# Side-chain requirements of a minibinder for a putative addiction module antidote protein

The binder covers a mostly helical surface of the target, a putative addiction module antidote protein from Pseudomonadota. A patch of small, aliphatic and aromatic side chains lies at its center, bordered by charged residues and the N-terminal loop.

Target sequence: MVFELKEAGQPSTSAVLYFEACLAEDPGDGSLIRAALGDIARARGMSQLARETGLSREGLYQALSAKGNPEFSTIMKVIRALGLKLHAEIEHA

Starting sequence of the 85-residue minibinder: SEEEELLEEFENAVGRIDFEFKVKYIKLSKAKGSEREEVKEEVREAVKEYKEMRKEVKEEGYEEDFKDDFERLDEAKEKLLKKIN

Folding the sequences together gives this model.
């Protein structure tokens, strides 16, 4: 028996909420952004995400770990596979 | 193998529950009035789902495989319960 994420039948909505909260709190080095992607990836299933990105399961775990230093291309593959879309906004000074 | 498939199922469940706890924590920080009461009930259901998953992992004999995950999830659970009580 396996539990599934159920929140109004909209797991991607929860992913955006969480990602935006972590982005707002990130100290500027991307550490919380990487951690957020890791959390969302584990909720989706790392084996499935690895298949969708073409990355090894172990490589994906390491890349999204607290001590990971993934290439930007890896981050973009994960973002796309998770169904997230990036937008740019001007940051207030 | 059947063992690898079961461990993957448990690993996926851990990831989903961990994420749900984090999302619920954020929602509790923002919710007010009746919306907050609804989120509190969602927290109680998420904790129930976690306890059921934890029990299944133990019954299948894999509790040691997930001990670090359970320590982390137990902490997250307690933080959520403290926030709603």
């Amino acid at each position: 028996m396996v539990f599934e994420l159920k929140e109004a039948g909209q797991p991607s909505t929860s992913a955006v909420l969480y990602f935006e909260a972590c982005l707002a709190e990130d100290p500027g080095d991307g550490s919380l952004i990487r951690a957020a992607l890791g959390d969302i990836a584990r909720a989706r299933g790392m084996s499935q995400l690895a298949r969708e990105t073409g990355l090894s399961r172990e490589g994906l775990y390491q890349a999204l770990s607290a001590k990971g230093n993934p290439e930007f291309s890896t981050i973009m593959k994960v973002i796309r596979a998770l169904g997230l879309k990036l937008h740019a906004e001007i940051e207030h000074a | 193998s059947e063992e690898e498939e079961l461990l993957e199922e448990f690993e996926n469940a851990v990831g989903r529950i961990d994420f749900e706890f984090k999302v619920k924590y954020i929602k509790l920080s923002k919710a007010k009035g009746s919306e907050r009461e609804e989120v509190k009930e969602e927290v109680r259901e998420a904790v129930k789902e976690y306890k059921e998953m934890r029990k299944e992992v133990k019954e299948e004999g894999y509790e040691e495989d997930f001990k670090d995950d359970f320590e982390r999830l137990d902490e997250a659970k307690e933080k959520l319960l403290k926030k709603i009580n």

The binder's first helix supplies most of the interface. Its Phe19 sits among target Ser14, Ala15, Tyr18, Ile40 and Ala43, while its Glu11 and Lys22 pair with target Arg57 and Asp39, respectively. The second helix meets the target's N-terminal loop.

All structures and binding effects here are computed, and are best read as plausible estimates rather than measurements. Each variant is made from and compared with the reference, the best design up to that point.

## 1. Phe19 to Asp and Lys22 to Ile

With Phe19 to Asp and Lys22 to Ile, the binder's predicted grip on the target is far looser than before. In the starting design, Phe19 fills the central patch, and Lys22 lies against target Tyr18 while forming a salt bridge with target Asp39. The variant cannot be placed reliably. Burying a carboxylate and removing a salt bridge could each be costly, and neither replacement is kept.

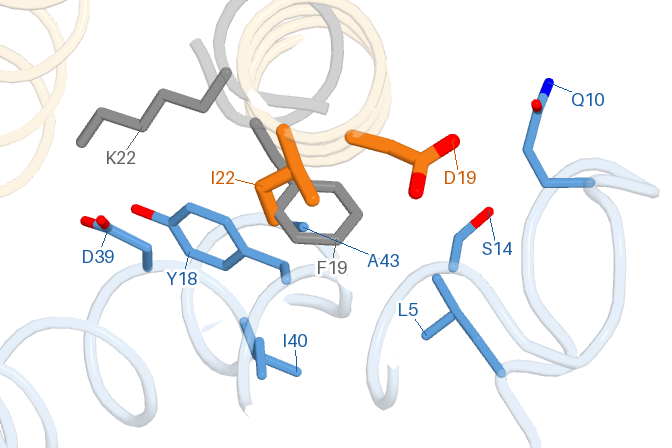
Binder Phe19 to Asp and Lys22 to Ile, with old side chains in gray, new ones in orange, and target residues including Tyr18, Asp39 and Ile40 in blue. Only one of the repeated predictions is pictured each time, with dashes for its possible hydrogen bonds; a bond that most other predictions lack is treated as absent in the text.

## 2. Glu11 to His and Glu20 to Ser

Relative to the reference, Glu11 to His with Glu20 to Ser is predicted to disfavor complex formation. Binder Glu11 forms a salt bridge with target Arg57 and a hydrogen bond with target Tyr61, while binder Glu20 rests against target Leu5. Neither new residue holds a lasting contact, probably because histidine lacks the negative charge and serine the reach. Both glutamates stay.

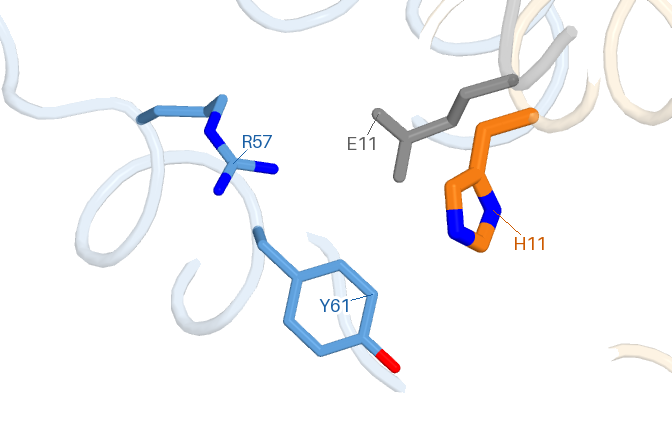
Binder Glu11 to His beside target Arg57 and Tyr61.

## 3. Arg16 to Glu and Phe19 to Leu

Next to the reference, the variant with Arg16 to Glu and Phe19 to Leu is expected to bind worse. Binder Arg16 donates a hydrogen bond to the backbone of target Phe3 and lies against target Leu5 and Ala43. Glutamate, which cannot donate that bond, retains only Ala43. Binder Leu19 still meets target Tyr18, Ile40 and Ala43 but misses Ser14 and Ala15. Either loss could matter, and the pair is discarded.

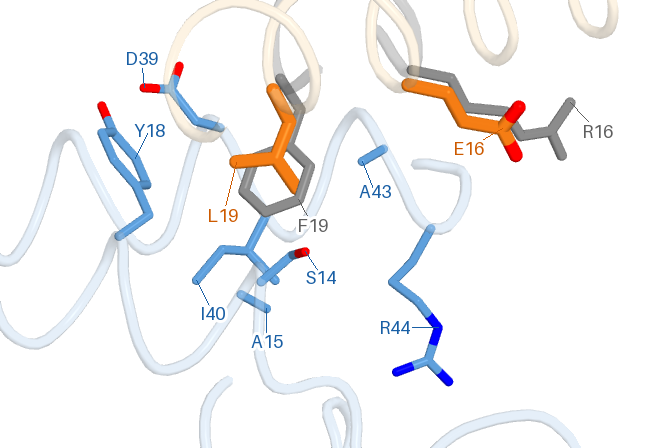
Binder Phe19 to Leu and Arg16 to Glu near target Tyr18, Ile40, Ala43 and Arg44.

## 4. Glu9 to Leu and Lys22 to Val

For Glu9 to Leu with Lys22 to Val, the prediction is far worse binding. Binder Glu9 only grazes target Val2, whereas binder Lys22 engages target Tyr18 and Asp39. No dependable complex emerges, and the reference stands. Losing the lysine is the likelier cause, since a short, branched valine offers no charge and also suits helices poorly.

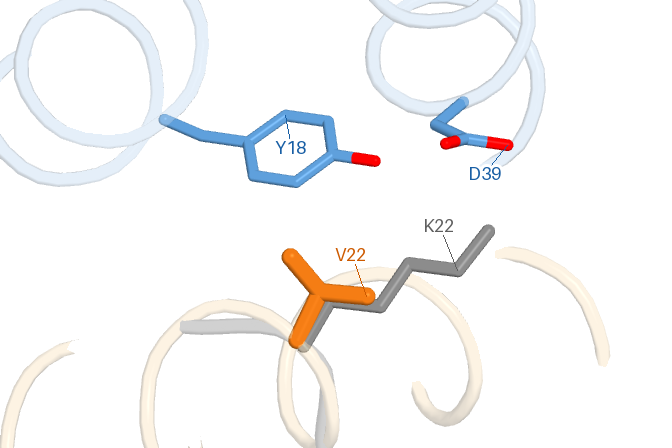
Binder Lys22 to Val, superimposed on the earlier design's pose, beside target Tyr18 and Asp39.

## 5. Glu8 to Arg and Arg16 to Asn

With Glu8 to Arg and Arg16 to Asn, the modelled grip is much looser than before. Binder position 8 exchanges its hydrogen bond to target Ser47 for a glancing contact. The short Asn16 loses target Phe3 and Leu5 and scarcely reaches Ala43. The bond from binder Glu11 to target Tyr61 also disappears, suggesting that this end of the helix loosens as a whole. The variant is set aside.

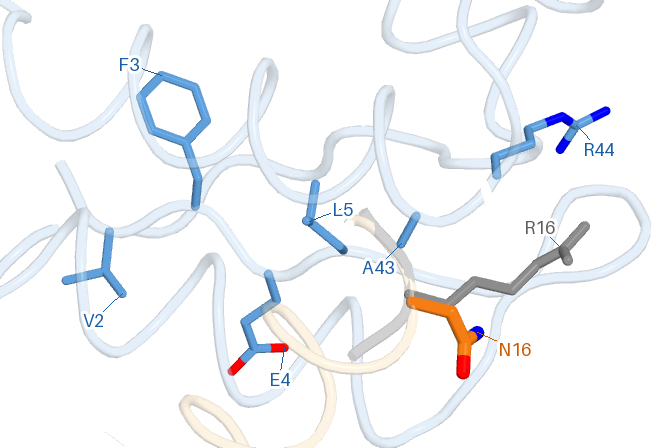
Binder Arg16 to Asn near target Phe3, Glu4, Leu5 and Ala43.

## 6. Phe19 to Leu and Val23 to Ala

Relative to the reference, Phe19 to Leu with Val23 to Ala is predicted to favor complex formation. Binder Leu19 keeps the phenylalanine's contacts with target Ser14, Ala15, Tyr18 and Ala43, though not Ile40. Binder Ala23 touches target Ser14 as valine does, and binder Glu20 gains a hydrogen bond to that serine.

Smaller side chains on successive turns may let the helix settle more comfortably. Leu19 also occurs in the unfavorable variant 3, so its value may depend on its neighbors. Both replacements enter the reference.

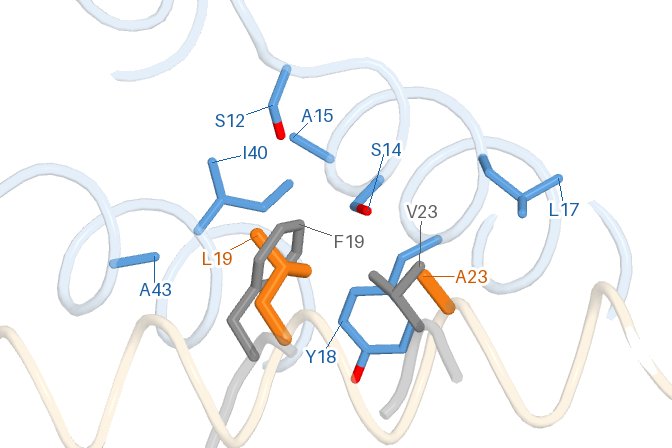
Binder Phe19 to Leu and Val23 to Ala facing target Ser14, Ala15, Tyr18 and Ala43.

## 7. Gly15 to Trp and Tyr25 to Leu

Next to the reference, the variant with Gly15 to Trp and Tyr25 to Leu is expected to bind better. Binder Gly15 hardly reaches target Asp39, Arg42 and Ala43, whereas tryptophan's broad ring lies against them. Binder position 25 has no persistent target contact in either form, so the added surface at 15 is the more plausible cause, although it is not isolated.

Elsewhere, binder Leu19 trades target Ser14 for Ile40, binder Glu11 loses its salt bridge to target Arg57, and binder Ile26 leaves target Tyr18. This variant becomes the reference.

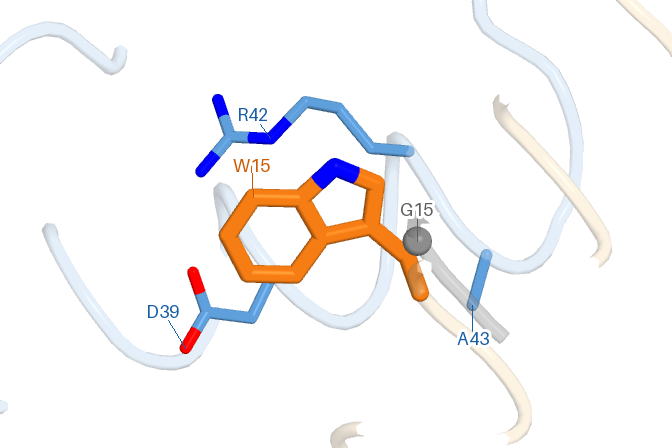
Binder Gly15 to Trp beside target Asp39, Arg42 and Ala43.

## 8. Trp15 to Gly and Asp18 to Asn

With Trp15 to Gly and Asp18 to Asn, the predicted grip is about as tight as before. The tryptophan's packing is lost, but binder Asn18 forms a hydrogen bond with target Asp39, where aspartate places like charges together. Binder Glu11 also gains salt bridges to target Arg42 and Arg57, and binder Asn12 bonds to the backbone of target Ala43. These polar gains may offset the lost packing. The reference keeps Trp15 and Asp18.

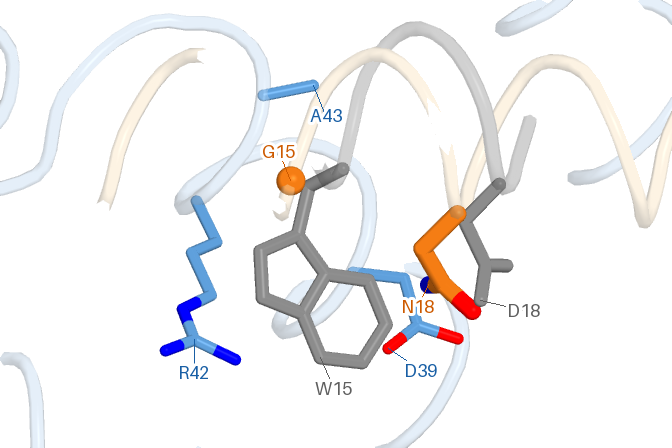
Binder Trp15 to Gly and Asp18 to Asn beside target Asp39, Arg42 and Ala43.

## 9. Leu19 to Phe and Val39 to Ile

Relative to the reference, Leu19 to Phe with Val39 to Ile is predicted to strongly disfavor complex formation. Binder Leu19 fits against target Ala15, Tyr18 and Ile40, while binder Val39, in the second helix, has no regular target partner. The variant's placement is uncertain, so contacts cannot explain the result. Phenylalanine is accommodated in the starting design but may fit poorly alongside Trp15 and Ala23, or Ile39 may disturb the binder itself. Neither is retained.

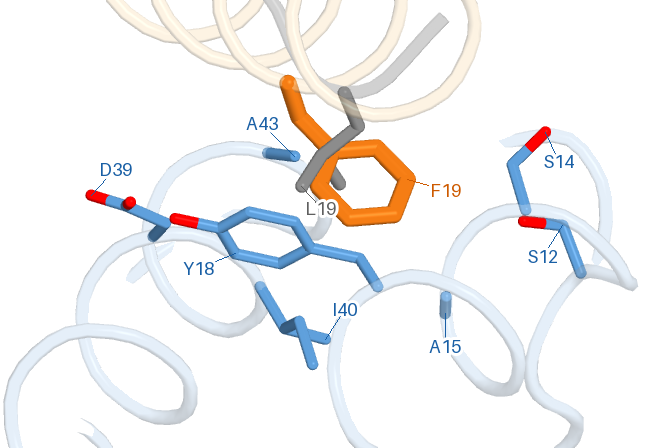
Binder Leu19 to Phe among target Ala15, Tyr18, Ile40 and Ala43.

## 10. Ala23 to Glu and Ile26 to Tyr

For Ala23 to Glu with Ile26 to Tyr, the computed verdict is far worse binding. In the reference, binder Ala23 sits against target Ser14 and binder Ile26 against target Leu17. The variant finds no convincing bound arrangement and is dropped. Both replacements add bulk, and one adds charge, which may prevent close approach to this target helix.

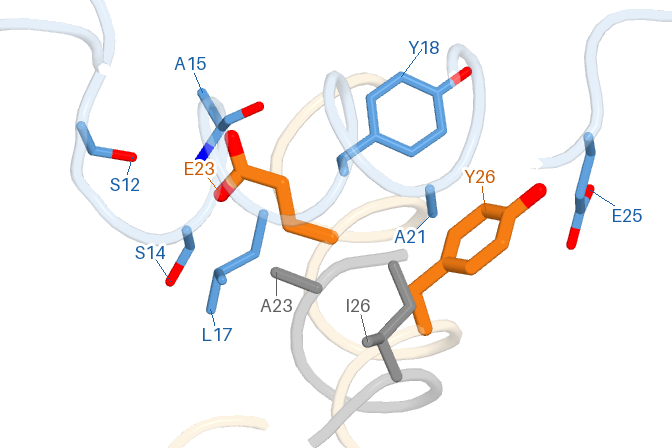
Binder Ala23 to Glu and Ile26 to Tyr facing target Ser14, Leu17, Tyr18 and Ala21.

## 11. Lys22 to His and Lys27 to His

Next to the reference, the variant with Lys22 to His and Lys27 to His is expected to bind much worse. Binder Lys22 contacts target Tyr18 and Asp39, and binder Lys27 lies along target Leu17. Histidine is shorter and mostly neutral, so it probably replaces neither lysine's flexible hydrocarbon stem nor its charged tip. As with the earlier replacements of Lys22, no reliable complex is obtained, and the lysines stay.

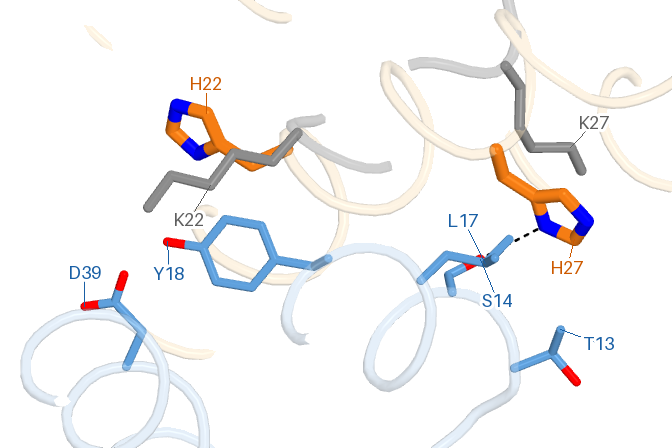
Binder Lys22 to His and Lys27 to His near target Leu17, Tyr18 and Asp39.

## 12. Lys55 to Ala and Glu59 to Ala

For Lys55 to Ala with Glu59 to Ala, the prediction is essentially unchanged binding. These second-helix positions make no sustained contact with the target before or after, which probably explains their tolerance. New contacts from binder Glu9 to target Met1 and binder Ala13 to target Phe3 bring no evident advantage, and the reference stands.

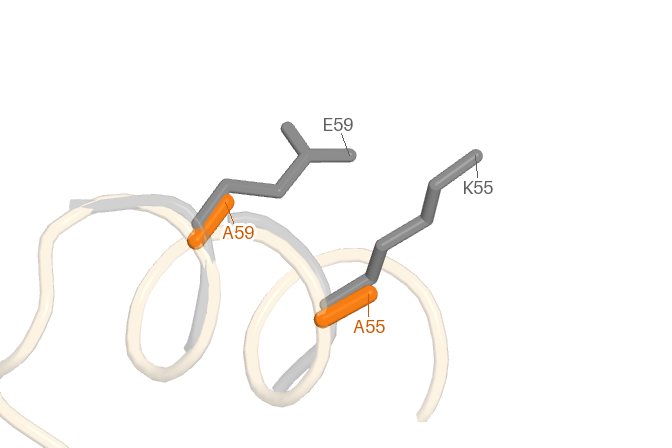
Binder Lys55 to Ala and Glu59 to Ala, with no target residue near enough to be drawn.

## 13. Glu8 to Trp and Ala23 to Ser

With Glu8 to Trp and Ala23 to Ser, the modelled grip is looser than before. Binder Glu8 forms hydrogen bonds with the backbone and side chain of target Ser47, whereas tryptophan simply rests on target Ser47 and Arg57. Binder Ser23 stays against target Ser14 and adds a hydrogen bond. The new packing may not repay the glutamate's bonds, or the serine hydroxyl may be costly to remove from water. The pair is not adopted.

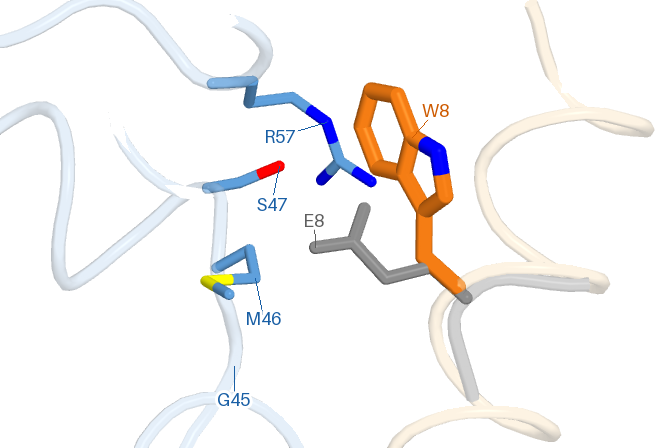
Binder Glu8 to Trp near target Gly45, Met46, Ser47 and Arg57.

## 14. Arg16 to Leu and Glu49 to Thr

Relative to the reference, Arg16 to Leu with Glu49 to Thr is predicted to disfavor complex formation. In this reference, binder Arg16 lies against target Phe3, forms a salt bridge with target Glu4 and bonds to the backbone of target Ala43. Leucine touches target Leu5, Lys6 and Ala43 but makes neither polar link, a plausible source of the decline. Binder position 49 also shifts from target Val2 to Leu5. The reference is unchanged.

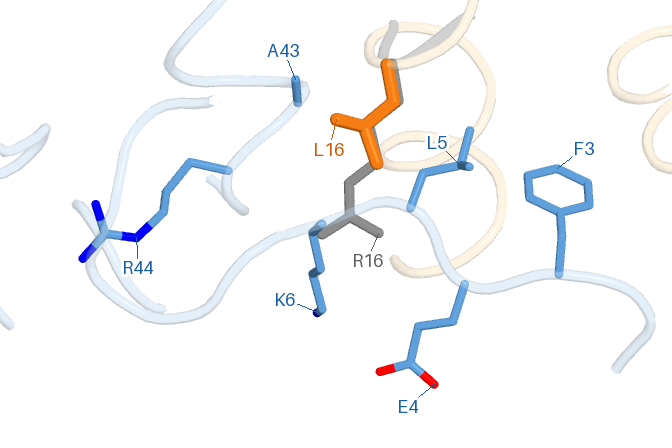
Binder Arg16 to Leu near target Phe3, Glu4, Leu5, Lys6 and Ala43.

## 15. Glu11 to Arg and Leu19 to Lys

Next to the reference, the variant with Glu11 to Arg and Leu19 to Lys is expected to bind far worse. Binder Glu11 bonds to target Tyr61, and binder Leu19 occupies the patch of target Ala15, Tyr18 and Ile40. The variant has no trustworthy placement and is discarded. Lysine presumably brings charge into a nonpolar site, while arginine may be repelled by target Arg42 and Arg57.

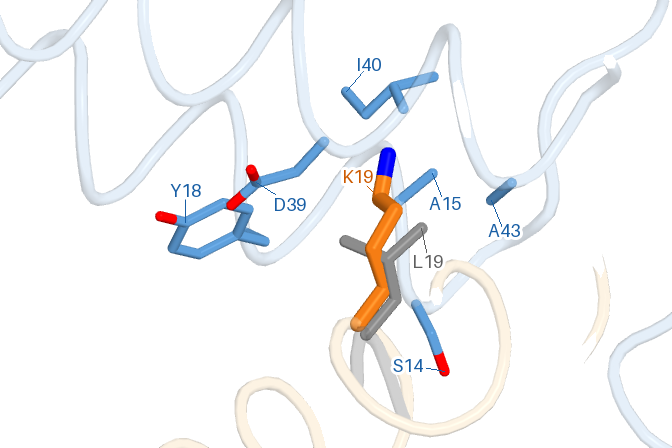
Binder Leu19 to Lys, superimposed on the earlier design's pose, among target Ala15, Tyr18 and Ile40.

## 16. Trp15 to Gly and Glu20 to Lys

For Trp15 to Gly with Glu20 to Lys, the computed verdict is worse binding. Binder Gly15 only brushes target Arg42 and Ala43, and binder Lys20 lacks the glutamate's hydrogen bond to target Ser14. Binder Glu11 and Asn12 gain the same polar contacts as in variant 8, so these alone do not ensure compensation. The difference may lie in the lysine, the absence of Asn18, or both. Neither replacement is kept.

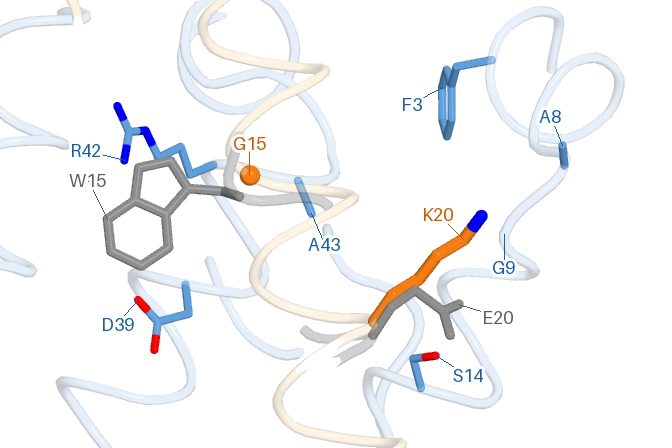
Binder Trp15 to Gly and Glu20 to Lys near target Ala8, Ser14, Arg42 and Ala43.

## The resulting design and the target's preferences

The best design is variant 7, which carries Gly15 to Trp, Phe19 to Leu, Val23 to Ala and Tyr25 to Leu. Its interface is modelled with confidence, and its predicted binding is far better than that of the starting design.

Final sequence: SEEEELLEEFENAVWRIDLEFKAKLIKLSKAKGSEREEVKEEVREAVKEYKEMRKEVKEEGYEEDFKDDFERLDEAKEKLLKKIN

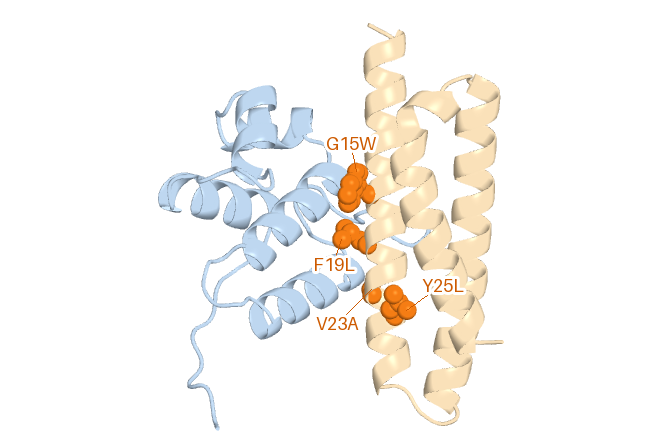
The whole final complex, with the target in pale blue, the binder in pale orange and side chains that differ from the start as orange spheres.

Because replacements come in pairs, preferences at single positions remain inferences. The predictions favor a first helix with a compact nonpolar center: leucine at 19 against target Ala15, Tyr18 and Ile40, alanine at 23 against target Ser14, and isoleucine at 26 against target Leu17. Tryptophan at 15 covers target Asp39, Arg42 and Ala43, although glycine there does about as well when paired with asparagine at 18.

Around this center, the predictions favor long, charged binder side chains: Arg16 for target Glu4 and the Ala43 backbone, Lys22 for target Tyr18 and Asp39, and glutamates at 8, 11 and 20 for target Ser47, Tyr61 and Ser14, respectively. Binder positions 55 and 59 tolerate alanine. The changes to avoid, on these predictions, are charge at 19, a return to phenylalanine there once its neighbors have changed, added bulk or polarity at 23 and 26, and the loss of Arg16 or Lys22.